Fitting a nanobody to a DUF2188 protein from the Rhizobium/Agrobacterium group

How do you cover a surface that is greasy in one spot and charged in the next? This site, on a DUF2188 domain-containing protein, mixes leucines and a methionine with acidic and basic side chains across a helix and neighbouring loops. A binder has to shield the hydrocarbon from water without stranding a charge.

Target sequence: MLNTGDPGYSSKREDDGSWSIIDRETGTVADIGGCVLRRLDAGMAAGLVEDLNKAHALRRGQHIAVHKDGHGRD

Starting nanobody: QVQLVESGGGLVQAGGSLRLSCGASGTIDGIILMGWYRQASGKQRELVASILGSNSKSYADSVKGRFTISRDNAKNTVYLQMNSLKPEDTAVYYCKAFMFVRGRPRAYWGQGTQVTVSS

This is the structural model for those sequences.
Amino acid sequence: MLNTGDPGYSSKREDDGSWSIIDRETGTVADIGGCVLRRLDAGMAAGLVEDLNKAHALRRGQHIAVHKDGHGRD
Amino acid sequence: QVQLVESGGGLVQAGGSLRLSCGASGTIDGIILMGWYRQASGKQRELVASILGSNSKSYADSVKGRFTISRDNAKNTVYLQMNSLKPEDTAVYYCKAFMFVRGRPRAYWGQGTQVTVSS
């Protein structure tokens, strides 16, 4: 599977109208450095997801070049 | 009342080094994501380097091997060490941070600091 830009994070609107950021690797609300990313307003969620995914894309470019853990089937 | 304060910019000859600092004034609960961006005259602002609160780091291809992002948690400060500078690195450098302040996530931009690399 060729993945050059899989997003690492997504945003999810909760029933109360707030937003959470989901770590797509774990499937759960992102916890970054002890900061749990929930109860966000829409603008904050959008800005965070955008910047987190920009950073993720740069890491994936570096990581794909040398990646050799347990699923090197691509 | 949190502000990001940038410093360390200036004029340097090609091949030289500069160290940019971005410190948060005030009390913060934690850093989610901090990044350095730059904007050269007539160009769009681009991400140069970032560091997550988990200490995971990333770099634009154009600066890999030359720039290093780091942080000092005791001072709530993030650094960009810029080595082997080229004229193409000339730009205004901005820090941007997402931080928790009093239990709430907040986004901040610094004021920008000029870096000029002469040939």

Residues are numbered sequentially along each chain, not by an antibody scheme. All structures and binding effects here are computed, not measured in a laboratory. Each round changes one nanobody residue and is compared with the best design so far.

What happens if we change lysine 57 to tyrosine? This CDR2 residue only grazes the target's Arg59 and Gln62.

Prediction: Affinity decreases. The tyrosine stays just as peripheral. The nanobody's Leu52 picks up contacts with the target's Ile32 and Leu52, so the contacts do not explain the loss.

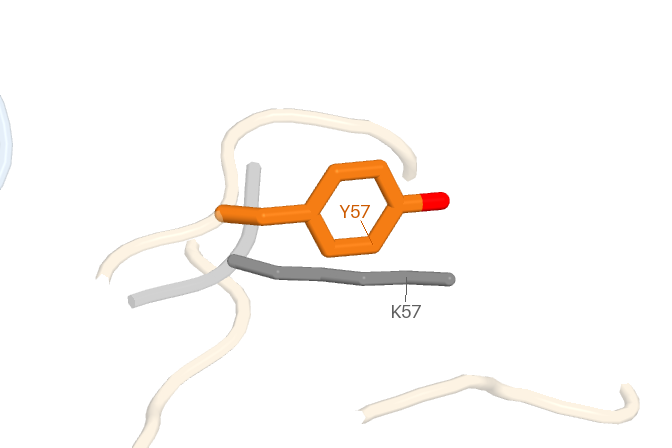
Lysine 57 to tyrosine, with the old side chain gray and the new one orange; target residues, blue in the close-ups, are too distant to be drawn here. Dashes in these pictures mark polar contacts in a single prediction; some don't hold up in repeat predictions, and the text doesn't count them.

What about glycine 53 to valine, where CDR2 brushes the target's Ile32 and Gly33?

Prediction: Binding is severely impaired, and no reliable bound arrangement emerges. A branched side chain may crowd the loop or forbid a backbone shape that glycine allows.

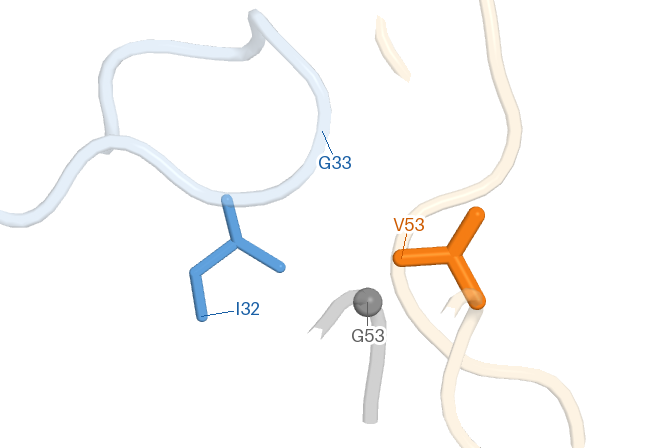
Glycine 53 to valine, with target Ile32 and Gly33.

How does phenylalanine 98 to proline fare? This CDR3 ring lies against the target's Met44, Gly47, Leu48 and Asp51.

Prediction: Affinity falls sharply, and the complex cannot be placed with confidence. Proline removes the ring and constrains the backbone, and either could be responsible.

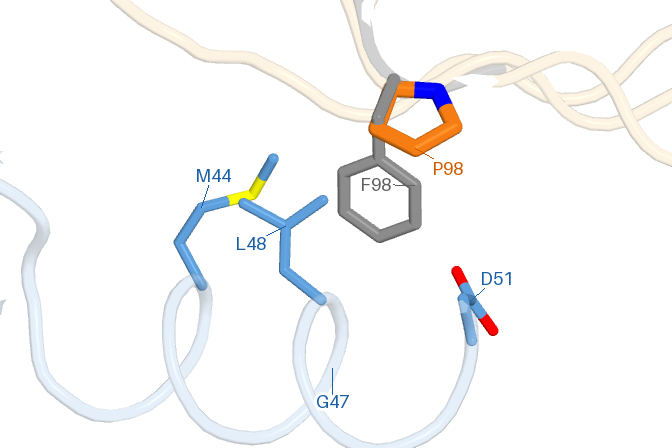
Phenylalanine 98 to proline, with target Met44, Gly47, Leu48 and Asp51.

And phenylalanine 98 to valine, replacing the same ring on the target helix?

Prediction: Binding weakens. Valine keeps only the contact with target Leu48. It probably covers too little of the helix and offers nothing in exchange.

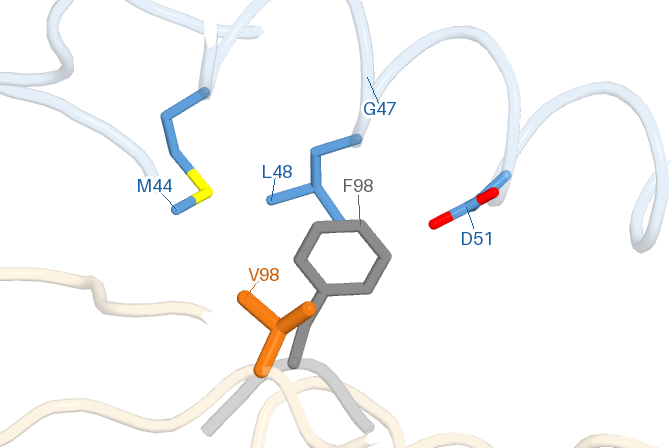
Phenylalanine 98 to valine, with target Met44, Gly47, Leu48 and Asp51.

What does leucine 33 to methionine do? In CDR1, the leucine rests on the target's Asp51 and Leu52.

Prediction: Affinity increases, and Met33 is carried forward. The methionine lies against target Asp51, losing the Leu52 contact in this model, while the nanobody's own Leu52 now meets target Ile32. A flexible, unbranched chain may help its neighbours settle.

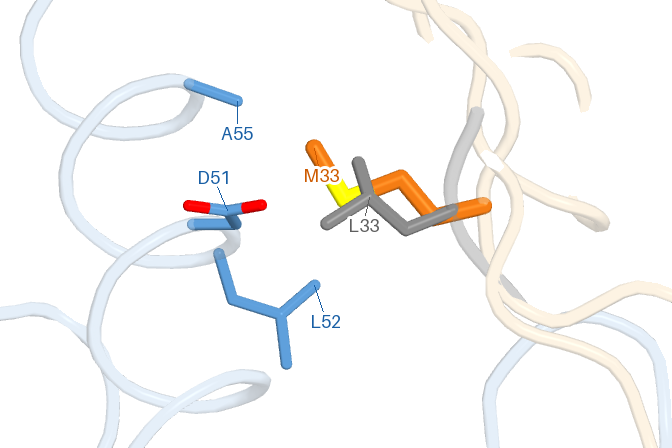
Leucine 33 to methionine, with target Asp51, Leu52 and Ala55.

What comes of leucine 52 to tyrosine, at the CDR2 position now touching target Ile32?

Prediction: Binding is strongly impaired. The tyrosine touches the target's Ile32, Leu52 and Ala55. The nanobody's Ser58 gains contact with target Arg59, and its Tyr59 makes a backbone hydrogen bond to target Gln62, but Ser58 loses its hydrogen bond to the backbone of target Ala55. The ring may push CDR2 out of position.

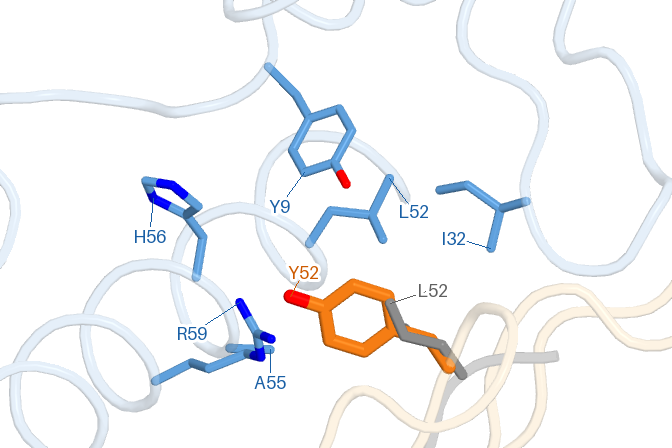
Leucine 52 to tyrosine, with target residues including Ile32, Leu52, Ala55 and Arg59.

How about serine 54 to valine? This CDR2 serine sits at the fringe of the target's Ile32 and Gly33.

Prediction: Affinity drops steeply. Valine finds no lasting contact with the target, although the Leu52 residues of the two chains meet. A branched, nonpolar group may suit this loop poorly.

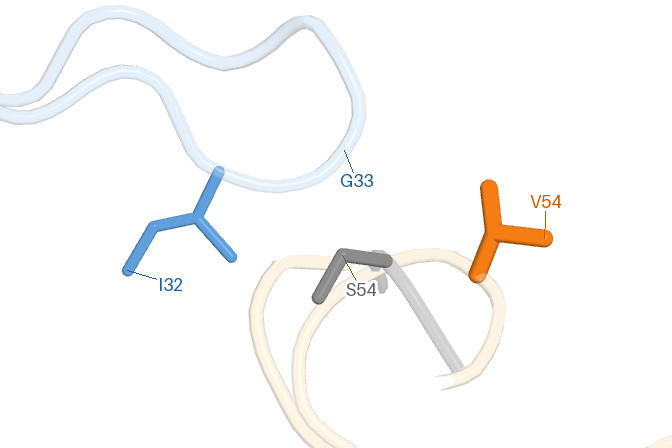
Serine 54 to valine, with target Ile32 and Gly33.

What does phenylalanine 98 to proline do with Met33 in place? The ring still spans the target's Met44, Gly47, Leu48 and Asp51.

Prediction: Binding is again badly impaired, with no dependable model of the complex. Met33 does not rescue the substitution.

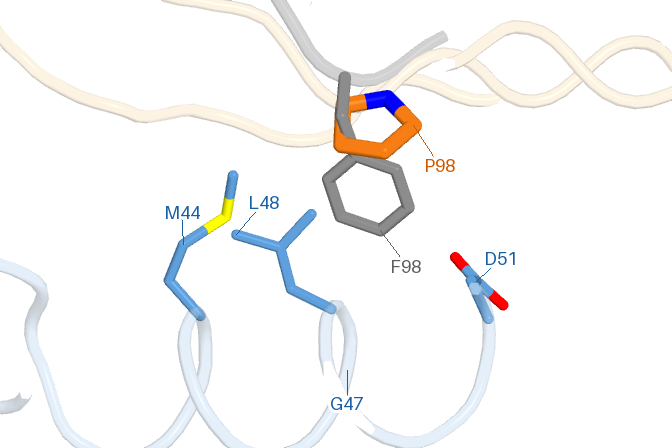
Phenylalanine 98 to proline in the Met33 design, with target Met44, Gly47, Leu48 and Asp51.

What follows from serine 58 to leucine? This CDR2 serine nestles against target Ala55 and hydrogen-bonds to its backbone.

Prediction: Affinity decreases greatly, and the placement becomes uncertain. Leucine has no hydroxyl to make that bond and is probably too large this close to the helix.

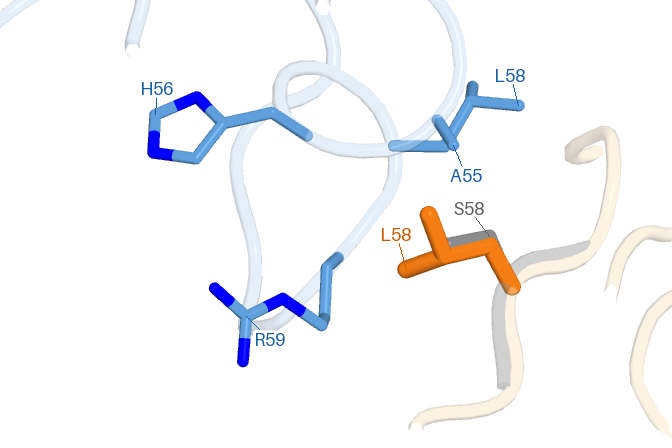
Serine 58 to leucine, laid onto the earlier design's pose, with target Ala55, His56, Leu58 and Arg59.

And serine 58 to methionine, at the same contact with target Ala55?

Prediction: Binding suffers heavily here too, with no convincing bound structure. Flexibility apparently cannot make up for extra bulk and a missing hydroxyl.

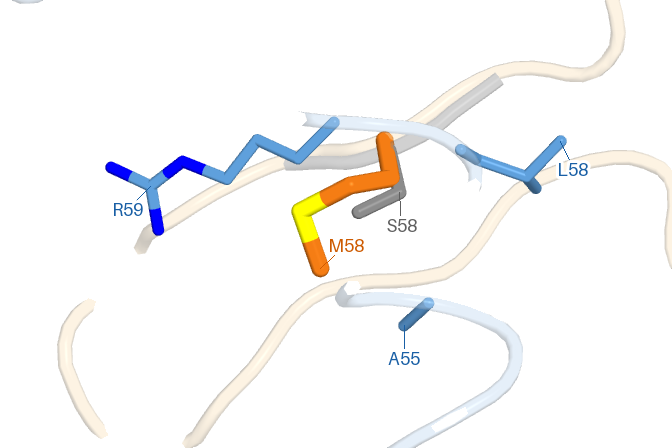
Serine 58 to methionine, with target Ala55, Leu58 and Arg59.

What is the effect of alanine 107 to tyrosine, where CDR3 just reaches target Met44?

Prediction: Affinity is essentially unchanged, so the alanine stays. The ring does settle on target Met44, but a contact at the rim may be too exposed to add much.

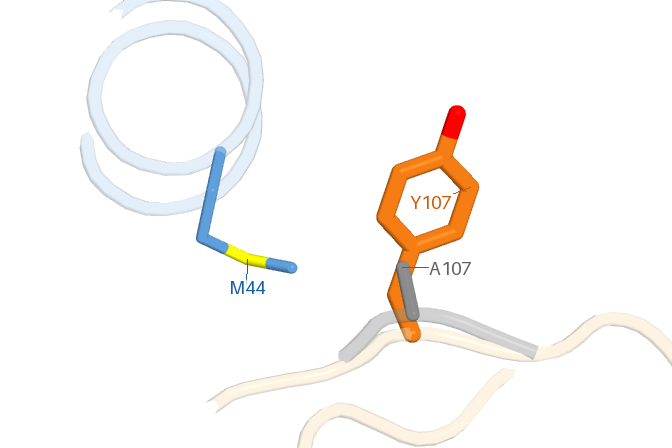
Alanine 107 to tyrosine, with target Met44.

How does leucine 52 to phenylalanine play out, replacing the side chain that meets target Ile32?

Prediction: Binding is greatly weakened. The ring touches the target's Ile32, Leu52, Ala55 and Arg59, and the nanobody shifts on the target. Since tyrosine also fares badly, ring bulk is a likelier cause than the hydroxyl.

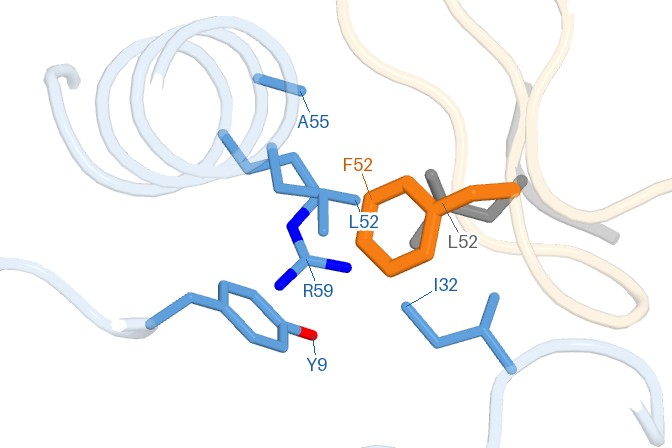
Leucine 52 to phenylalanine, with target residues including Ile32, Leu52, Ala55 and Arg59.

What about glycine 53 to tyrosine, at the glancing contact with target Ile32 and Gly33?

Prediction: Affinity plunges, and the model gives no trustworthy placement. Together with the valine result, this suggests that the position needs glycine's small size or backbone freedom.

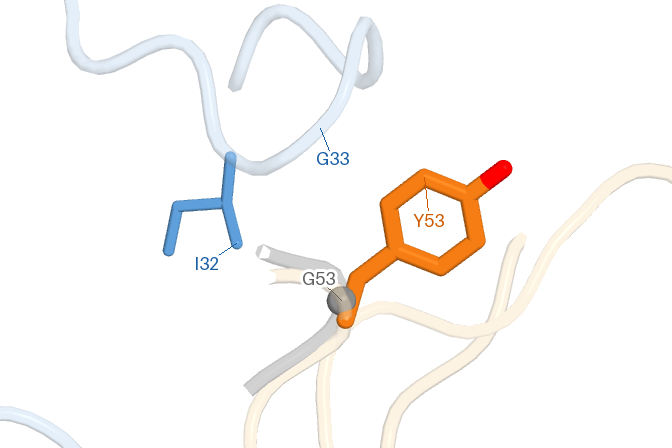
Glycine 53 to tyrosine, with target Ile32 and Gly33.

What happens with phenylalanine 98 to asparagine, in place of the ring covering target Met44, Gly47, Leu48 and Asp51?

Prediction: Binding holds about level, and the phenylalanine is kept. Asparagine touches target Leu48 and hydrogen-bonds to target Asp51, while the nanobody's Tyr37 loses its own bond to that aspartate. The nanobody's Leu47 also gains contact with target Ala55. The new polar interaction, which valine cannot make, may offset the lost ring.

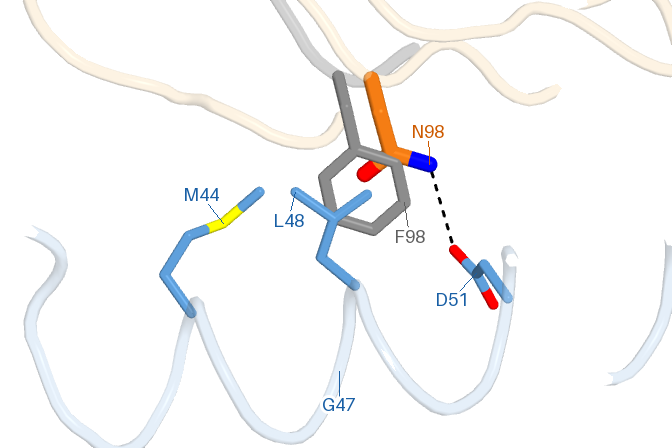
Phenylalanine 98 to asparagine, with target Met44, Gly47, Leu48 and Asp51.

How does serine 54 to threonine fare, at the edge of target Ile32 and Gly33?

Prediction: Affinity decreases. Threonine now presses on target Ile32, but the nanobody's Leu52 loses its contact there. Threonine and valine both branch next to the backbone, which may disturb this loop; keeping the hydroxyl may explain threonine's milder penalty.

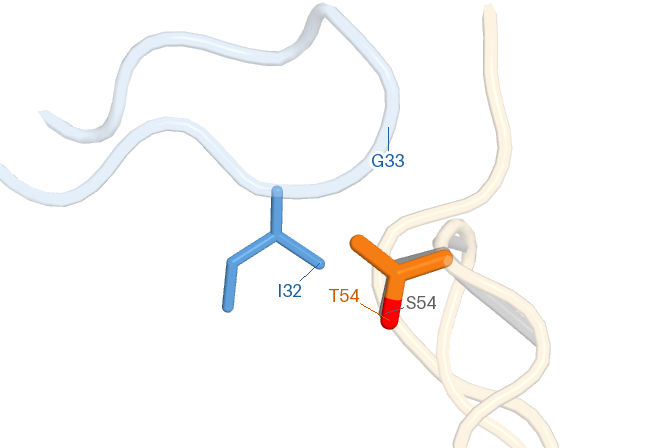
Serine 54 to threonine, with target Ile32 and Gly33.

What does serine 50 to isoleucine do? This CDR2 serine makes only faint contact with target Ala55.

Prediction: Binding is impaired. Isoleucine sits more firmly against target Ala55, so the contacts offer no clear explanation. Crowding beside the helix is one possibility.

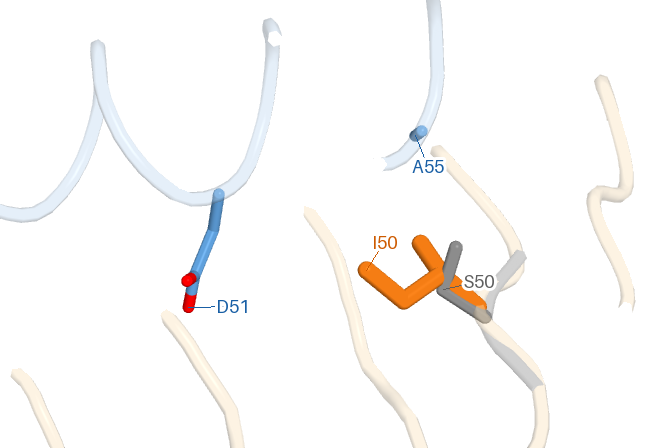
Serine 50 to isoleucine, with target Asp51 and Ala55.

What comes of proline 105 to leucine? In CDR3, the proline leans on the target's Leu40 and Met44.

Prediction: Binding improves, and Leu105 is kept. Leucine retains those contacts and extends to target Leu48. The nanobody's Phe100 gains target Leu40, while its Phe98 gives up target Met44. The longer side chain probably fills this hydrophobic patch more completely.

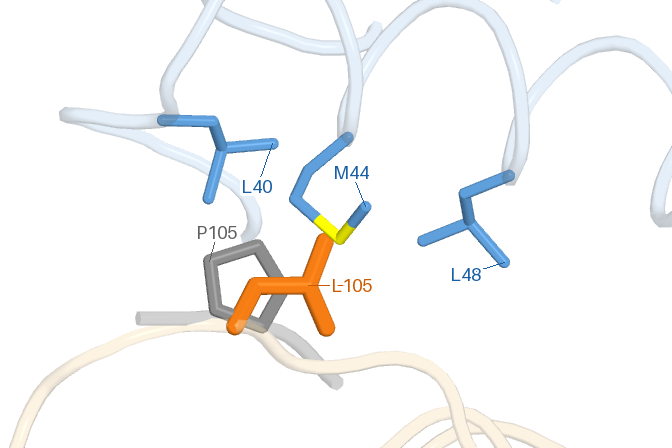
Proline 105 to leucine, with target Leu40, Met44 and Leu48.

The best design overall combines leucine 33 to methionine with proline 105 to leucine. Its predicted affinity is far higher than that of the starting nanobody, and its interface is modelled with confidence.

Final nanobody: QVQLVESGGGLVQAGGSLRLSCGASGTIDGIIMMGWYRQASGKQRELVASILGSNSKSYADSVKGRFTISRDNAKNTVYLQMNSLKPEDTAVYYCKAFMFVRGRLRAYWGQGTQVTVSS

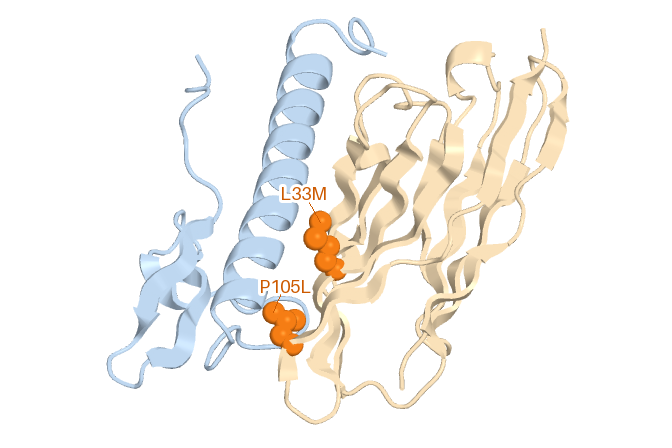
The final complex, with the target pale blue, the nanobody pale orange and the substituted side chains as orange spheres.

So what does this target want? The predictions favor nonpolar cover over its Cys35, Leu37, Leu40, Met44 and Leu48, supplied by the nanobody's Ile32, Phe98, Phe100 and Leu105. They favor methionine at nanobody position 33, which in the final model touches target Asp51 and Leu52. That aspartate keeps polar partners, a salt bridge from the nanobody's Lys96 and a hydrogen bond from its Tyr37. Further along the helix, framework Leu47 rests on target Lys54 and Leu58, and framework Lys64 on target Gln62. Of all these, the untested positions are supported by their modelled contacts alone.

In the nanobody's CDR2, the predictions favor restraint: leucine rather than a ring at 52, glycine at 53, serines at 50 and 54, lysine over tyrosine at 57, and a serine at 58 to bond with the backbone of target Ala55. Position 98 accepts phenylalanine or asparagine, but valine and especially proline are best avoided. Extra contacts alone are a poor guide, and added bulk is predicted to help only where it extends cover of the hydrophobic patch around target Leu48.